Client: The site on nucleoid-associated protein CA12_28400, from Alienimonas, mixes acidic, basic and greasy side chains across helices and strands. How does a nanobody satisfy such a patchwork?

The target sequence, possibly one domain of the protein: MFGKLGGLGNMAALASNFGEIQKRIKEVHRKTGEMIVTGSAGEGAVEVDVTGHGEMVACRIAPALLSGPENVAQLQSLVIEASNDAGKKAKAAAKEMISREAEDLNVPGLGDMLAKVGM

The starting nanobody, numbered sequentially along the chain: QVQLVESGGGLVQAGGSLRLSCAASGSTSSIHSMGWYRQAPGKQRELVAVIRSDGTTYYADSVEGRSTISSDNAKNTVYLQLSSLKPEDTAVYYCNANLSKEFIYISEDGYWGQGTQVTVSS

Predicted structure:
Amino acid sequence: MFGKLGGLGNMAALASNFGEIQKRIKEVHRKTGEMIVTGSAGEGAVEVDVTGHGEMVACRIAPALLSGPENVAQLQSLVIEASNDAGKKAKAAAKEMISREAEDLNVPGLGDMLAKVGM
Amino acid sequence: QVQLVESGGGLVQAGGSLRLSCAASGSTSSIHSMGWYRQAPGKQRELVAVIRSDGTTYYADSVEGRSTISSDNAKNTVYLQLSSLKPEDTAVYYCNANLSKEFIYISEDGYWGQGTQVTVSS
Repeated sequence: MFGKLGGLGNMAALASNFGEIQKRIKEVHRKTGEMIVTGSAGEGAVEVDVTGHGEMVACRIAPALLSGPENVAQLQSLVIEASNDAGKKAKAAAKEMISREAEDLNVPGLGDMLAKVGM
Repeated sequence: QVQLVESGGGLVQAGGSLRLSCAASGSTSSIHSMGWYRQAPGKQRELVAVIRSDGTTYYADSVEGRSTISSDNAKNTVYLQLSSLKPEDTAVYYCNANLSKEFIYISEDGYWGQGTQVTVSS
């Protein structure tokens, strides 16, 4: 019920929570950076770990893929696939964490706003 | 089912070193990673280091280059070696066991130890 006159109550609620909202934004950013998510390809032959900020922090490759130059194209394809898988999972996990943190503040729309800001 | 016991905390001078230990018991085969988190007074618990069952390690920026996490699988024990300690490293250090292979993040769903105090004097 957000109209010009009807929205004064919502604006007052947002203002009264402003300091807590800023604090929660900082905590969400830190928590997503501490999150580590694994993507994989080739039935685990390539695994990639990324943070909730999208930074790649580990890569594990099955030794069989390193046995000769004939495997280069396969390795390249699996690395791309594993990296994309990790990215999708990390985005979903970060969104879930953001939603959970936003619910604790009981501010309508906050979760969507936090997800857009830097997640 | 999983119990974690930390040890090795204490008082150290700035620039010093300390080794923390975390022994796991119970249904330890379900553990996919173990890690250390810390909480300073008035702050939220934050990541320090994590080691996966395959030996892969991760470090928070604040301790990278000054810490080493390792494991002794025969003893179901994980160690955190801290060096070049600073007063800002003062905190309660908690051991954590994570049951998820694909997701490692601070949560209340894993198993936690009781914590061990580390105090770094200037």

Consultant: All structures and outcomes here are computer predictions, with no laboratory measurement behind them. Initially, the binder's framework meets a target helix around E27, R30 and E34. CDR2 faces target T38, D49 and R60, while CDR3 forms backbone hydrogen bonds with the strand carrying I36 and T38.

Client: What does Y105N do in the binder's CDR3?

Consultant: It is predicted to be tolerated, with about the same standing, and the start remains the current lead. The tyrosine packs against target M35 and M97, whereas asparagine touches target E34 and hydrogen-bonds to it, backbone included. Binder I106 picks up M35, and binder F103 loses target A93. The new contacts may offset the lost packing.

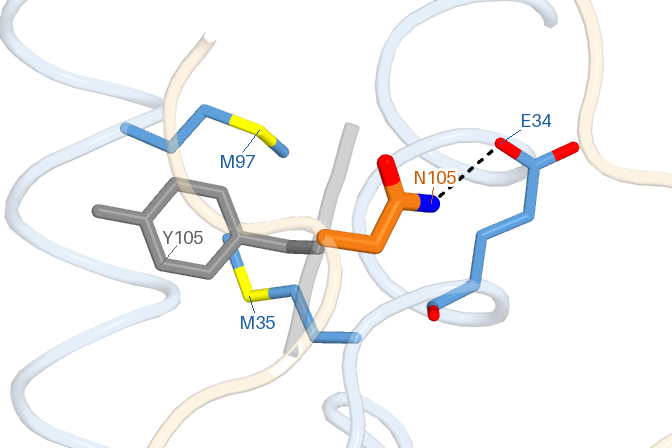
Y105N beside target E34, M35 and M97, with the old side chain gray, the new one orange and target residues blue. Here and below, any dashes link polar atoms that lie close in one sampled model; the discussion ignores those that don't recur across predictions.

Client: And E108K, further along CDR3?

Consultant: The predicted effect is strongly negative, and no reliable binding arrangement emerges. The glutamate has no lasting target contact, so contacts don't explain this. Reversing the charge might disturb the loop or its attraction to the target.

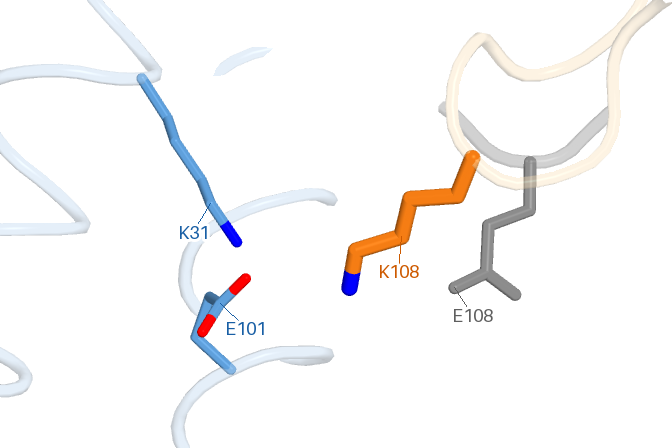
E108K overlaid on the lead's pose, with target K31 and E101.

Client: How about Y58W/Y105L, in CDR2 and CDR3?

Consultant: The pair is predicted to be severely damaging, leaving the docking uncertain. Binder Y58 lies against target I36, D49 and V57 and hydrogen-bonds to D49. Tryptophan is bulkier and lacks that hydroxyl, while leucine removes the ring at 105. Either change could be responsible.

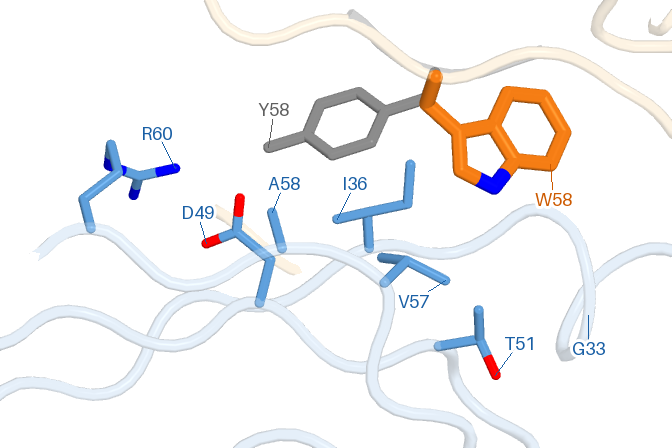
Y58W overlaid on the lead's pose, with target residues including I36, D49 and V57.

Client: What about F103D in CDR3?

Consultant: It is predicted to do great damage, and the model cannot place the binder confidently. The phenylalanine rests on target V37 and A93. A carboxylate there would probably give up water without gaining a charged partner.

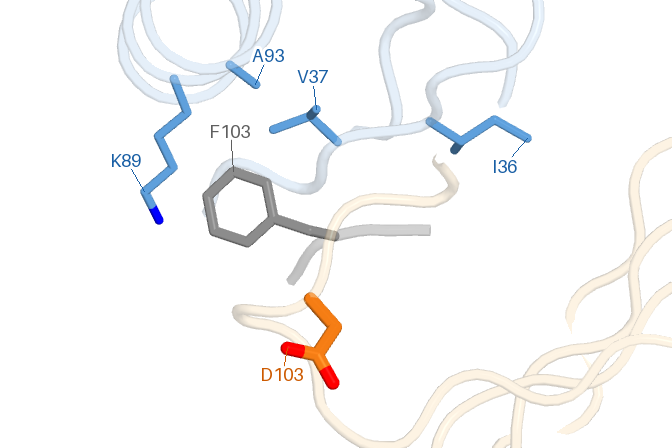
F103D with target I36, V37, K89 and A93.

Client: And the CDR3 neighbors I104V/Y105R?

Consultant: Their predicted effect is heavily negative, with no dependable pose. Binder I104 pairs backbone to backbone with target I36, which valine could also do in principle. Arginine brings charge to where tyrosine meets the target's methionines, but the two effects cannot be separated.

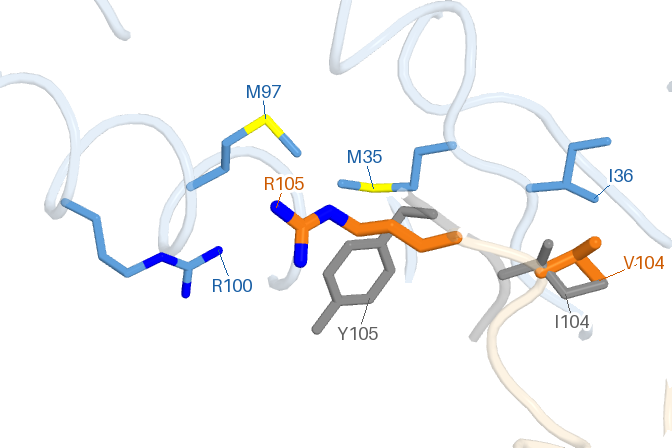
I104V/Y105R with target M35, I36, M97 and R100.

Client: What happens with F103N/Y105W in the same loop?

Consultant: This variant is predicted to be very damaging too, and its placement is unresolved. A small amide replaces the ring on target V37 and A93, and a larger ring replaces the one on M35 and M97. Lost hydrophobic packing at 103 is a plausible cause, though unproven.

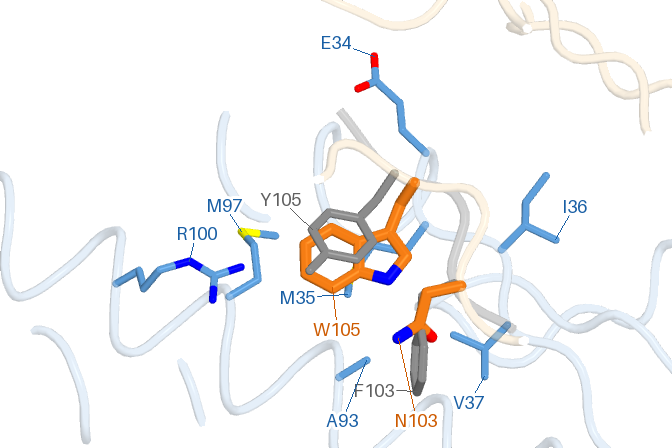
F103N/Y105W with target residues including M35, V37, A93 and M97.

Client: How does D54Y/I106A fare, spanning CDR2 and CDR3?

Consultant: The prediction is sharply negative, without a convincing complex. Binder D54 forms a salt bridge with target R60, though it also sits near the like charge of E47. Tyrosine cannot keep that bridge. Binder I106 only grazes target E34, but shortening it may matter too.

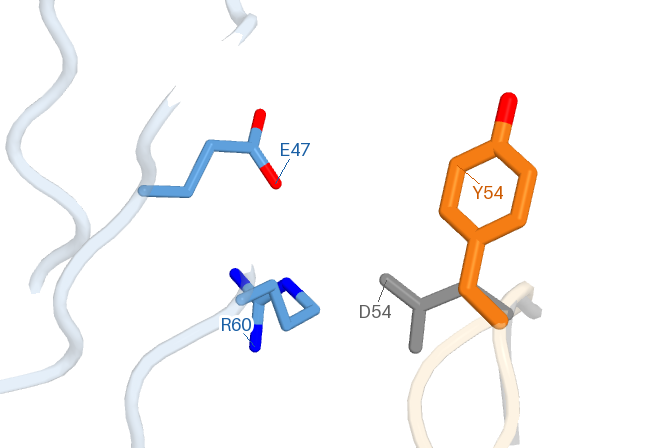
D54Y with target E47 and R60.

Client: And E102N/F103M in CDR3?

Consultant: It is predicted to be damaging, though less drastically. Asparagine keeps the backbone hydrogen bond to target T38 but loses the glutamate's salt bridge with K89. Methionine still covers target V37 and A93. The missing bridge is a likely cost, although methionine may also fit less well.

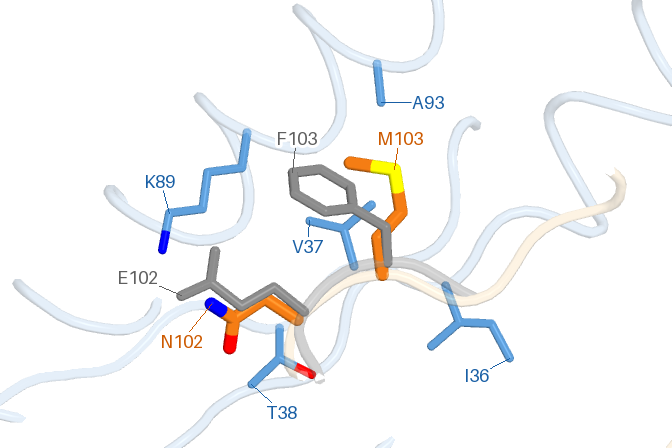
E102N/F103M with target I36, V37, T38, K89 and A93.

Client: What does G110N do, near the end of CDR3?

Consultant: It is predicted to be advantageous and becomes the current lead. Neither residue holds a contact with the target, so the interface offers no explanation. Replacing a flexible glycine may steady the loop.

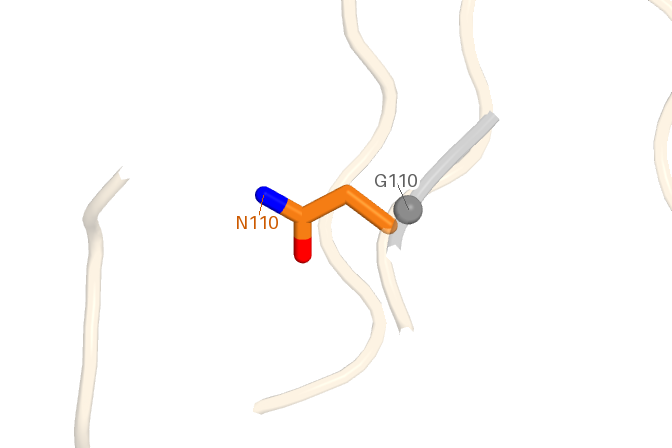
G110N, with no target residue close enough to draw.

Client: With that in place, what about Y105V in CDR3?

Consultant: The predicted effect is strongly negative, and the pose becomes unreliable. The tyrosine in this lead packs on target M35. Since asparagine is tolerated in the starting design, a ring seems dispensable. Valine may fail because it offers neither tyrosine's reach nor asparagine's side-chain hydrogen bonds.

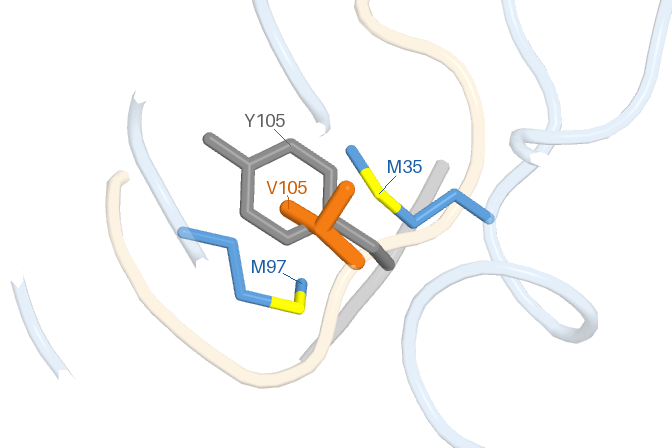
Y105V overlaid on the lead's pose, with target M35 and M97.

Client: And K101R, also in CDR3?

Consultant: The predicted effect is positive, so it joins G110N in the current lead. Arginine keeps the lysine's salt bridge with target E47, despite approaching the positive R60. Binder R52 gains a salt bridge with target D49, while binder F103 loses A93. Arginine's broad guanidinium group may suit this cluster of charges better.

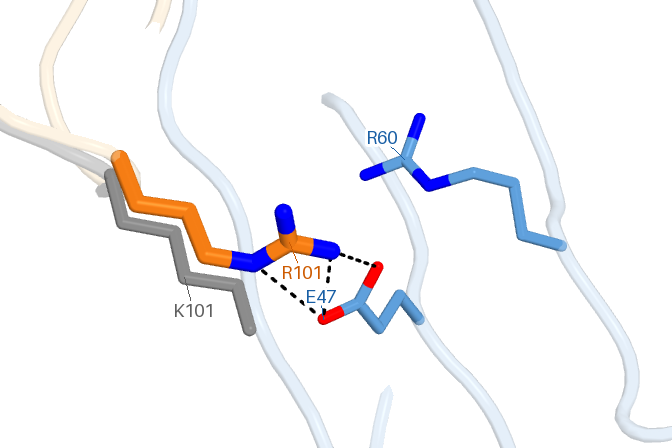
K101R with target E47 and R60.

Client: What does Y105V do on this background?

Consultant: It is again predicted to be severely damaging, with no trustworthy docking. Here the tyrosine touches both target M35 and A93, which a short, branched side chain probably cannot span.

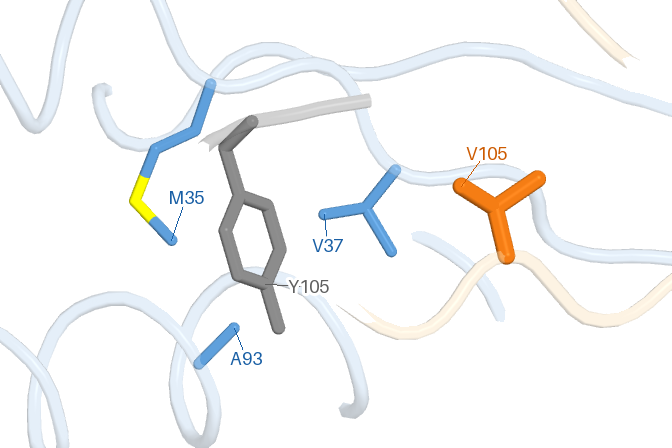
Y105V overlaid on the lead's pose, with target M35, V37 and A93.

Client: How about L99P/I106P in CDR3?

Consultant: The pair is predicted to be advantageous and is carried into the current lead. Neither position has a stable target contact before or after. The only addition, binder D54 approaching the like-charged target E47, hardly explains a gain. Prolines restrict the backbone and may hold the loop in shape, but neither can be credited alone.

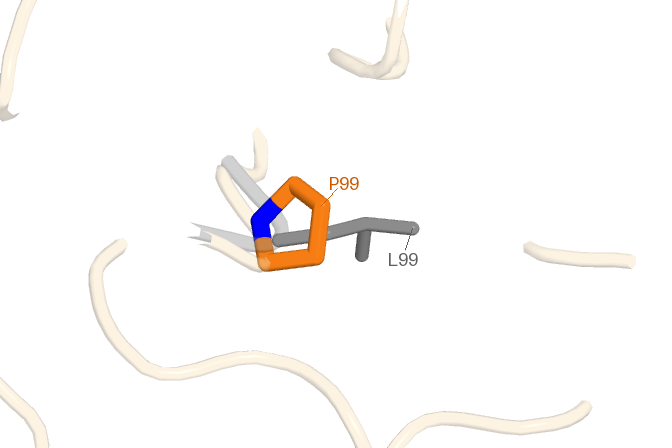
L99P, with no target residue close enough to draw.

Client: And E102L in that loop?

Consultant: It is predicted to be damaging. Leucine retains the backbone hydrogen bond with target T38 and adds packing there, but the salt bridge to K89 disappears. Binder R52 also stops packing against target R60. As with the asparagine variant, keeping the backbone bond apparently does not make up for losing the charge.

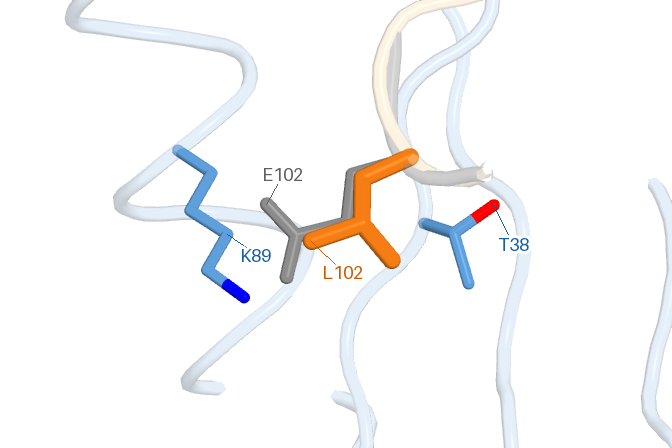
E102L with target T38 and K89.

Client: What about T56S/E102P, in CDR2 and CDR3?

Consultant: The predicted effect is large and negative, and the binder adopts a different pose. Position 56 loses its hydrogen bond to target R60, and position 102 loses both T38 and K89. Proline has neither a backbone NH nor a charge, making it the likelier culprit, though serine may contribute.

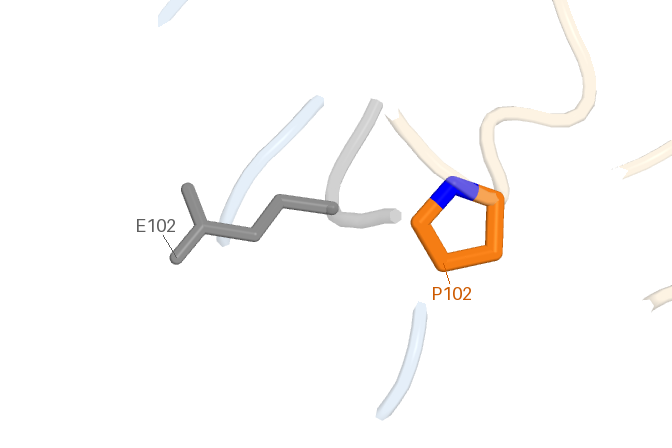
E102P, with the earlier binder overlaid on the variant's pose and no target residue close enough to draw.

Client: And F103Q/Y105W in CDR3?

Consultant: This is predicted to be damaging, so the current lead stands. Glutamine gives up target V37 and merely brushes I36. Tryptophan keeps target M35 and A93 and extends to I36 and V37, while binder R52 loses its bridge to D49. A large ring can evidently fit at 105, but the combination falls short, perhaps because 103 is polar.

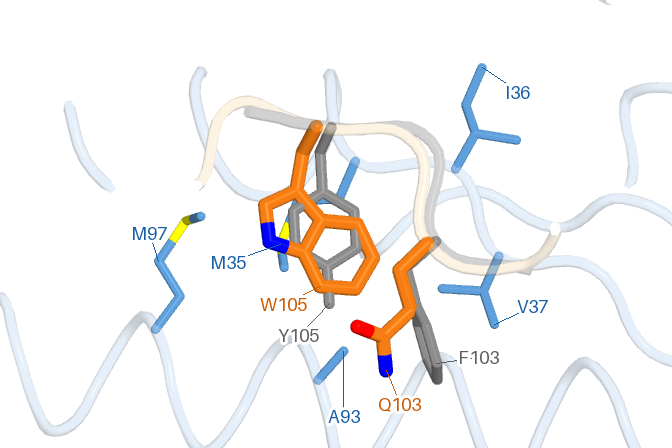
F103Q/Y105W with target M35, I36, V37, A93 and M97.

Client: Which design comes out best overall?

Consultant: The one carrying L99P/K101R/I106P/G110N. It is predicted to be far better than the start, with a confidently modelled interface.

Its sequence: QVQLVESGGGLVQAGGSLRLSCAASGSTSSIHSMGWYRQAPGKQRELVAVIRSDGTTYYADSVEGRSTISSDNAKNTVYLQLSSLKPEDTAVYYCNANPSREFIYPSEDNYWGQGTQVTVSS

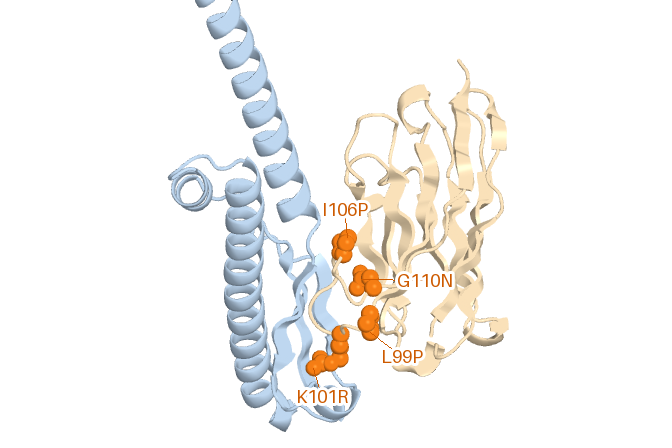
The final complex, with the target pale blue, the binder pale orange and side chains that differ from the start as orange spheres.

Client: So what does this target want from a binder?

Consultant: The predictions favor a CDR3 whose backbone at 102 and 104 pairs with target T38 and I36. They favor arginine at 101 for target E47, glutamate at 102 for K89, phenylalanine at 103 on V37, and tyrosine at 105 on M35 and A93. Away from the contacts, they favor asparagine at 110 and the prolines at 99 and 106 together, possibly for loop shape.

In CDR2, the modelled interface uses R52 and Y58 to engage target D49, and D54 and T56 to engage R60. Framework Q44, E46 and L47 meet the target helix. None of these is changed alone, so their individual importance is uncertain.

The predictions argue against removing the charge at binder 102, placing aspartate at 103, using valine at 105 or putting lysine at 108. Polar amides at 103 and proline at 102 also look unfavorable, though that evidence comes only from paired changes.